# Nanobody substitutions at a helical face of acyl carrier protein

A methionine lies among the leucines of a helical surface, flanked by acidic residues, on acyl carrier protein from Pseudomonadota. This was the target site for a 126-residue nanobody. All structures and binding effects described here were computed, not measured.

Target sequence: MKAEQSEVVKIIHDANTQIDFDKLSPEIYLRDIGADSLDMMTILLGLQDKYGIEIPDEAVEKLNSVAAICDFINNT

Starting nanobody: QVQLVESGGGLVQAGGSLRLSCAASGRTSSLNAMGWFRQAQGKEREFVATIRWSDGSTYYTNSVKGRFTISRDDATNTVYLQMNSLKPEDTAIYYCAASRGSNLLYLFRVDFYDYWGQGTQVTVSS

A model of the two together, with the target as the first chain:
Amino acid sequence: MKAEQSEVVKIIHDANTQIDFDKLSPEIYLRDIGADSLDMMTILLGLQDKYGIEIPDEAVEKLNSVAAICDFINNT
Amino acid sequence: QVQLVESGGGLVQAGGSLRLSCAASGRTSSLNAMGWFRQAQGKEREFVATIRWSDGSTYYTNSVKGRFTISRDDATNTVYLQMNSLKPEDTAIYYCAASRGSNLLYLFRVDFYDYWGQGTQVTVSS
């Protein structure tokens, strides 16, 4: 299943995080707009459920933006 | 086989502090994470904090961040939860939990944890 950036943004929105969505863009680091570690885990688990993928620990810190997340999903 | 025993709960005034302990015994070398969950009356058990054995990293739910600190004593296989600036909303049964897994994304999920204590009541009065 191929991931679109808009689908990833919806998952981030539905994760009920405290990020500043007015600043969200594909390349921005989610941690730079308010995501903490628990927010990131919630987002990444939502992605695993949506796309049926498994995210290894070593990839977690690299999945720091919408674009990085899309690239990871589409190359798995 | 792992047994978890919590202690340190009780009644405390808002703004006060408590320290919970969780001692693990048995086949503890198989544990890769330990943490705390809590369950308020009428609510589902929710994640509070966990510590991972592999790198000592700690994770907290947003509502306790900055107020609670999880720590461990490797020599005694004991995990602590220092709870400062307590609020009435922190009132719950606190459960210690341990997992043989260490996958980062699952640390906040109830079903990731293989072993559970019996719980200790924390009550914060206004």

Numbering runs sequentially along each chain, without an antibody scheme. Initially, nanobody CDR3 residues L104, L105, Y106, F108 and R109 covered the patch around target L38, M41 and L45, while R52 in CDR2 paired with target D57. Each variant was made from, and compared with, the best design so far, called the reference. All substitutions were in the nanobody.

## 1. R52K and F108Y

R52 formed a salt bridge with target D57, and F108 rested against target L38, M41 and L45. Substituting both was predicted to diminish binding. No reliable pose emerged; lysine may have paired less well, or the added hydroxyl may have suited the nonpolar patch poorly.

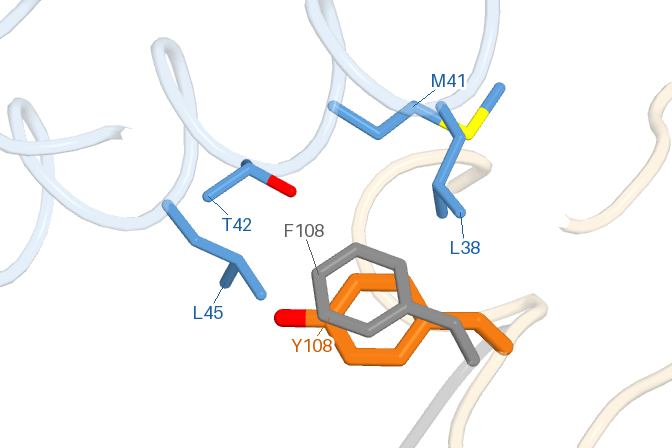
F108Y beside target L38, M41, T42 and L45, with the old side chain gray, the new one orange and target residues blue. Throughout, dashed lines are the polar contacts of just the one model drawn; only those that persist from model to model count as bonds in the text.

## 2. N103D and Y106L

In CDR3, N103 grazed target I55 and D57, while Y106 lay against target L45 and hydrogen-bonded to Q48. Computed binding went down, and the placement was uncertain. Leucine could not supply that hydrogen bond, and aspartate may have been repelled by D57.

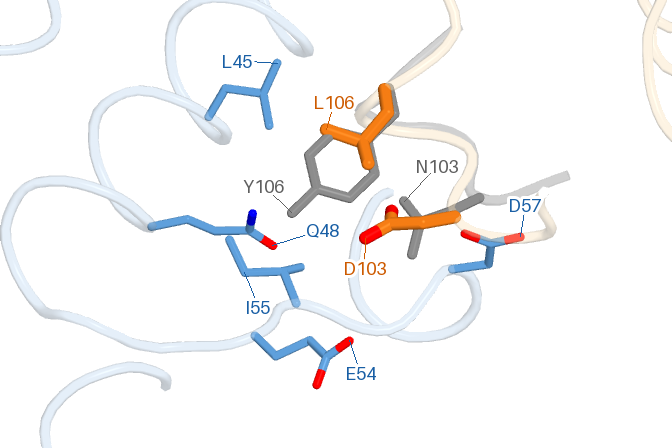
N103D and Y106L overlaid on the earlier pose, near target L45, Q48, I55 and D57.

## 3. L31I and G101K

Neither L31 in CDR1 nor G101 in CDR3 touched the target consistently. The pair was predicted to boost binding and entered the reference. Both positions remained without steady contacts, although nanobody N62 now met target D36. The contacts offered little explanation for the gain.

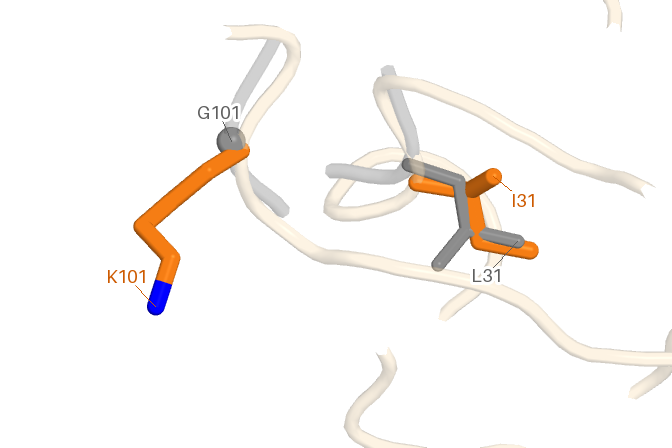
L31I and G101K, with no target residue close enough to draw.

## 4. L104S

L104 contacted target M41, D57 and V60, and its backbone hydrogen-bonded to D57. With serine, computed binding went down. The complex could not be modelled reliably, perhaps because serine was too short to cover M41 and V60.

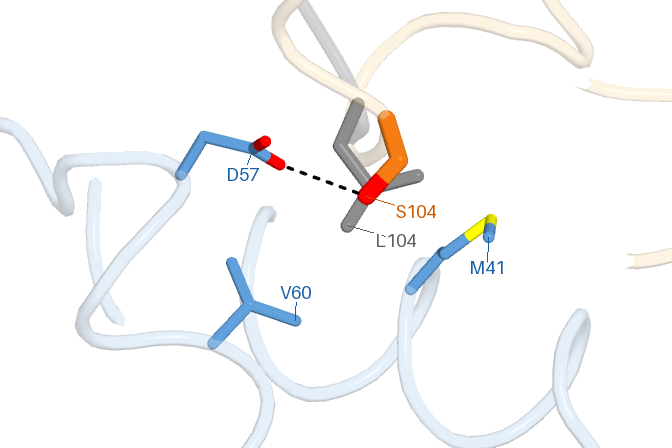
L104S near target M41, D57 and V60.

## 5. L105W and Y106E

L105 nestled among target M41, L44, L45 and V60, beside Y106 and its contacts with target L45 and Q48. These substitutions were predicted to diminish binding sharply, leaving no dependable pose. Tryptophan may have crowded the leucine's niche, while glutamate brought negative charge to an acidic protein.

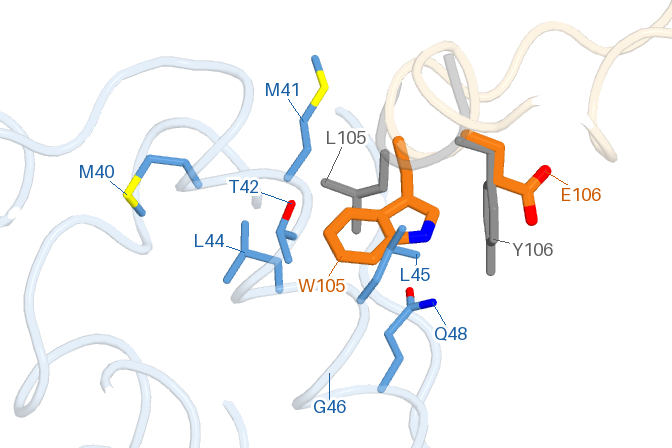
L105W and Y106E overlaid on the earlier pose, near target M41, L44, L45 and Q48.

## 6. L104R and F108L

L104 lay by target M41, D57 and V60, and F108 covered target L38, M41 and L45. Computed binding went up, and both substitutions were kept.

R104 retained the backbone hydrogen bond and V60 contact while forming salt bridges with target D57 and E61. L108 settled against target S37 and L38, and N103 gained a hydrogen bond to the target I55 backbone. L105 exchanged target V60 for Q48. Arginine's long stem and charged tip plausibly suited this boundary between nonpolar and acidic surface, though F108L may also have contributed.

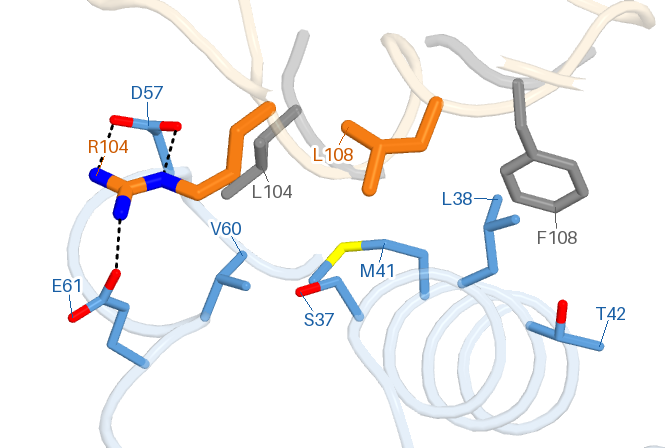
L104R and F108L near target S37, L38, D57, V60 and E61.

## 7. R52N

R52 still paired with target D57. Asparagine alone was predicted to diminish binding. Shorter and uncharged, it made no steady contact, suggesting that the salt bridge mattered. Nanobody Y59 met target S37 and M41, and nanobody K65 paired with target D36, without compensating.

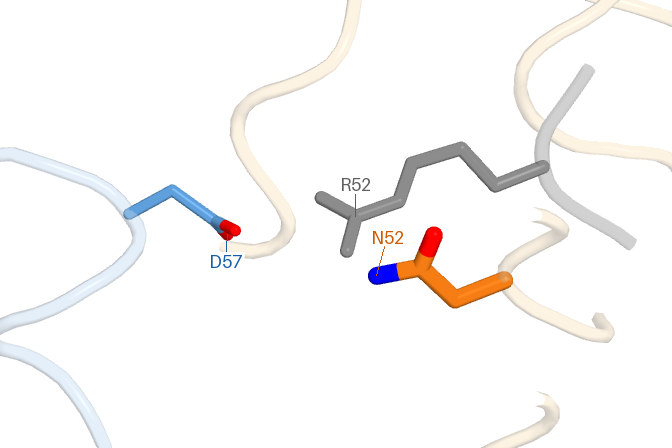
R52N near target D57.

## 8. R52S and R104I

Both arginines formed salt bridges with target D57, and R104 also reached target E61. Computed binding went down steeply on replacing them. No trustworthy pose remained, probably because the acidic edge had lost both positive partners.

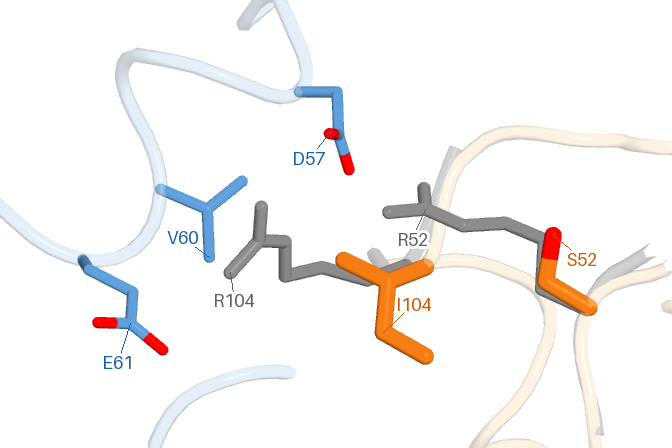
R52S and R104I overlaid on the earlier pose, near target D57, V60 and E61.

## 9. N103R and R104L

N103 hydrogen-bonded to the target I55 backbone, while R104 bridged target D57 and E61. This variant was predicted to diminish binding greatly, and its pose was unresolved. Moving the arginine back one position preserved net charge, so its location, or the lost asparagine, apparently mattered.

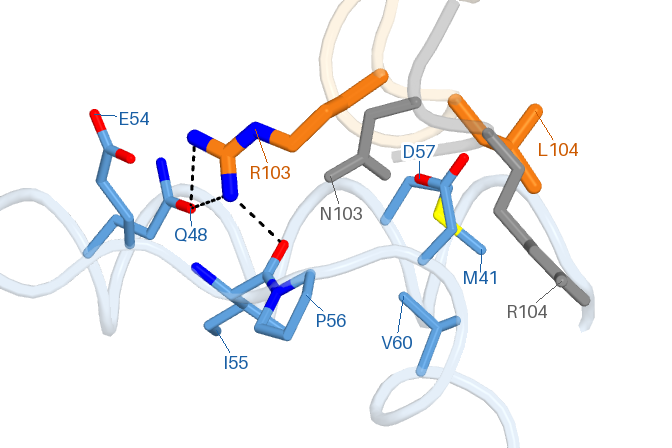
N103R and R104L near target M41, I55, D57 and V60.

## 10. N103M and L108G

N103 touched target I55 and D57, and L108 leaned on target S37 and L38. Computed binding went far down, with no reliable placement. Methionine lacked asparagine's hydrogen-bonding amide, and glycine probably uncovered L38 and loosened the loop.

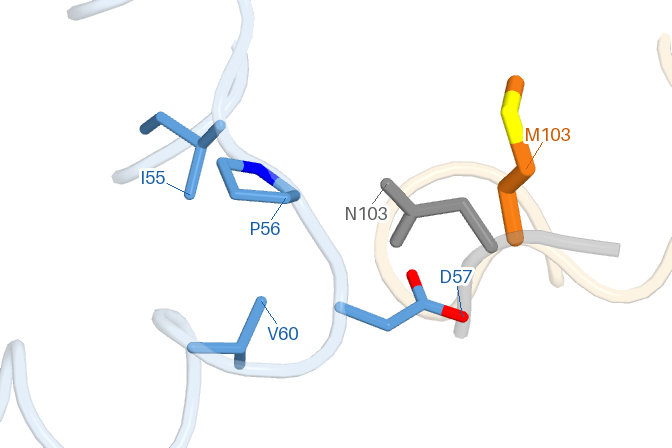
N103M near target I55, P56, D57 and V60.

## 11. R109K

R109 in CDR3 hydrogen-bonded to target T42 and lay against L45. Lysine was predicted to boost binding and was carried forward. It preserved both interactions and added close contact with target L38 and T42, suggesting that its slimmer tip fitted the helix better.

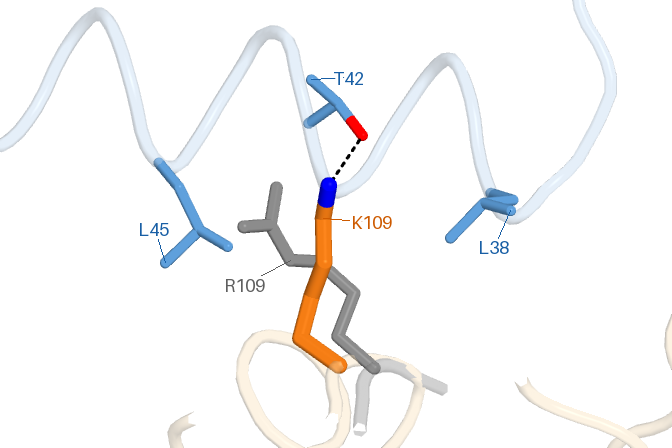
R109K near target L38, T42 and L45.

## 12. R104F and F112M

R104 spanned target M41, V60, D57 and E61, while F112 in CDR3 touched target L45. A large drop in computed binding followed, and the pose was uncertain. Phenylalanine could not form the salt bridges, although losing the ring at 112 may have shared the blame.

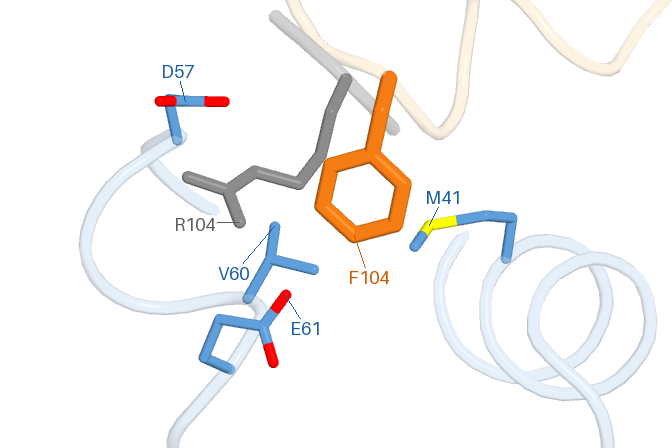
R104F overlaid on the earlier pose, near target M41, D57, V60 and E61.

## 13. S102D and K109R

S102 in CDR3 only brushed target D57, whereas K109 engaged target L38, T42 and L45. Together, the substitutions were predicted to diminish binding. D102 remained marginal, and R109 kept only L45. The reversion probably undid lysine's advantage, and charge repulsion near D57 may have added to the loss.

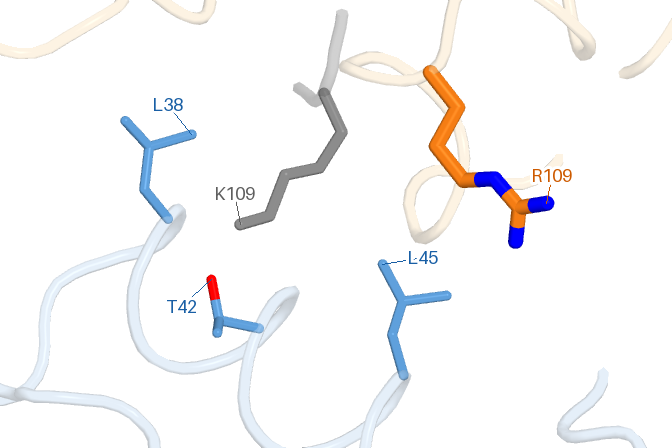
K109R near target L38, T42 and L45.

## 14. Y59W and F112Y

Y59 in CDR2 had no steady target contact in the reference, and F112 touched target L45. Computed binding went up, making this variant the reference. W59 also lacked steady contacts and Y112 still touched L45, so the gain had no evident structural cause.

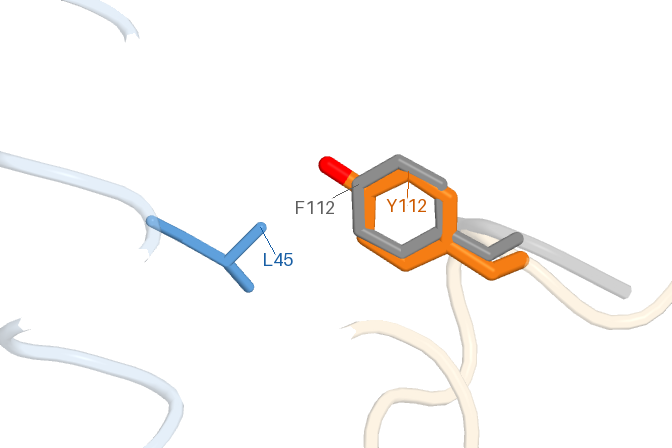
F112Y beside target L45.

## 15. N103H and R104S

N103 bonded to the target I55 backbone, and R104 paired with target D57 and E61. The variant was predicted to diminish binding. H103 hydrogen-bonded to the backbone of I55 and D57, and S104 to D57, but the salt bridges from 104 vanished and Y112 left target L45. Neutral hydrogen bonds seemed an inadequate replacement.

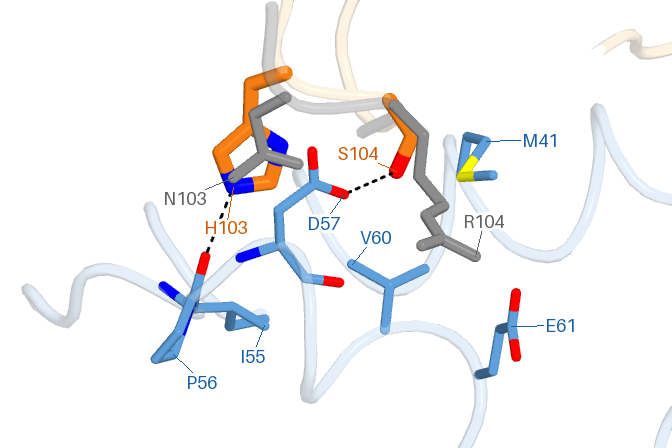
N103H and R104S near target I55, D57, V60 and E61.

## 16. R52L and K109R

R52 paired with target D57, while K109 contacted target L38 and L45 and hydrogen-bonded to T42. Computed binding went down sharply. L52 made no steady contact, R109 only skimmed L45, and R104, L108 and Y112 lost contacts. As with R52N, nanobody positions 59 and 65 engaged the target, suggesting that the nanobody shifted without its R52 salt bridge.

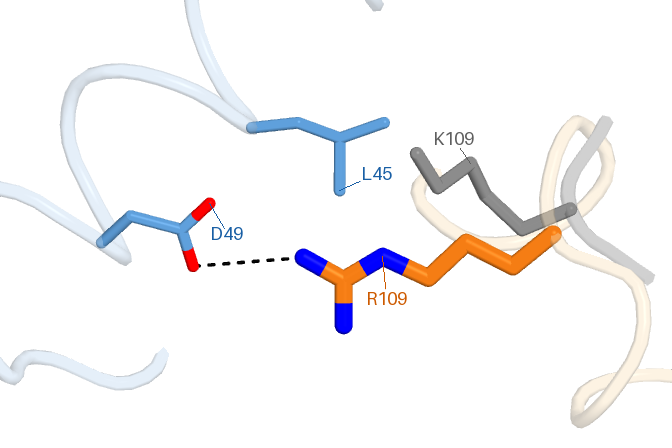
K109R near target L45 and D49, with the old nanobody overlaid on the new pose.

## 17. R104H and K109R

R104 bridged target D57 and E61, and K109 held target L38, T42 and L45. These changes were predicted to diminish binding severely, and no credible pose was found. Histidine, shorter and mostly neutral, probably failed to replace the salt bridges, compounding the reversion at 109.

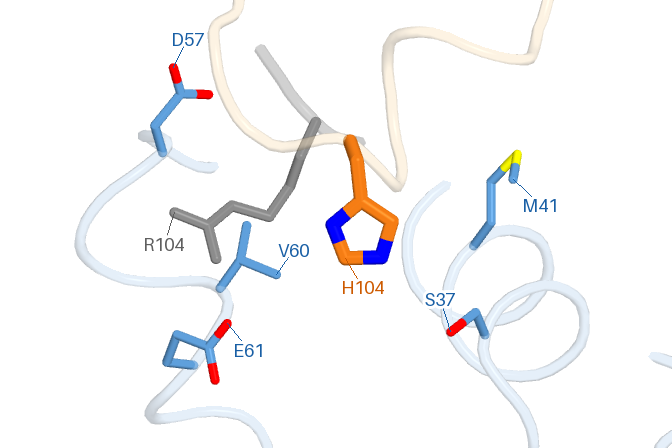
R104H near target M41, D57, V60 and E61.

## 18. R104L and Y112F

R104 covered target M41 and V60 alongside its salt bridges, and Y112 touched target L45. Restoring both starting residues sent computed binding far down and left the pose unresolved. The lost charge was the likelier cause, since phenylalanine at 112 had also reached L45.

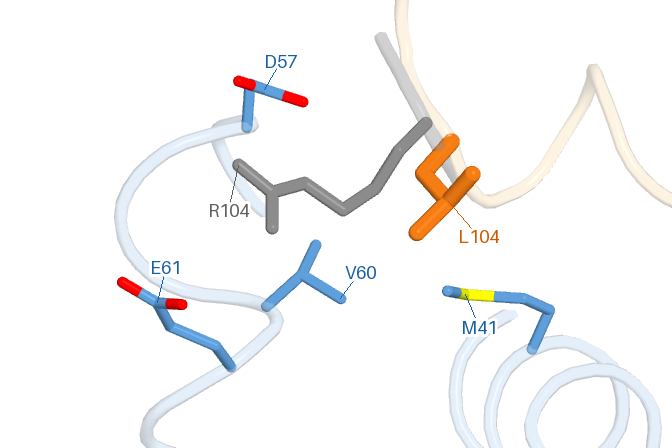
R104L overlaid on the earlier pose, near target M41, D57, V60 and E61.

## The final design and the target's preferences

Variant 14 was the best overall, carrying L31I, Y59W, G101K, L104R, F108L, R109K and F112Y. Its interface was modelled confidently, and its predicted binding far exceeded that of the starting nanobody.

Final nanobody: QVQLVESGGGLVQAGGSLRLSCAASGRTSSINAMGWFRQAQGKEREFVATIRWSDGSTWYTNSVKGRFTISRDDATNTVYLQMNSLKPEDTAIYYCAASRKSNRLYLLKVDYYDYWGQGTQVTVSS

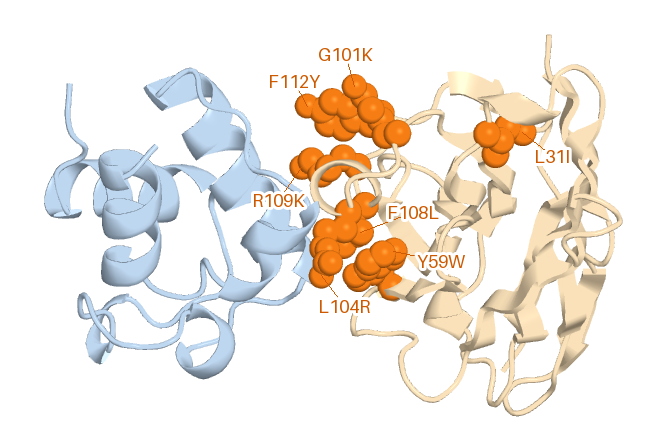
The final complex, with the target pale blue, the nanobody pale orange and substituted side chains as orange spheres.

At the acidic edge, the predictions favored arginines at nanobody positions 52 and 104, both pairing with target D57 and the latter also with E61. Beside them, N103 supplied a hydrogen bond to the target I55 backbone.

On the helical patch, they favored leucine at 105 against target M41, L44 and L45, and leucine at 108 against S37 and L38. Tyrosines at 106 and 112 covered target L45, the former also bonding to Q48, and lysine outperformed arginine at 109 beside target T42.

The predictions discouraged replacing either interface arginine, adding acidic residues at 102, 103 or 106, enlarging 105, or removing the side chain at 108. Only L104S, R52N and R109K were tested alone, so the other preferences remained inferences from paired substitutions.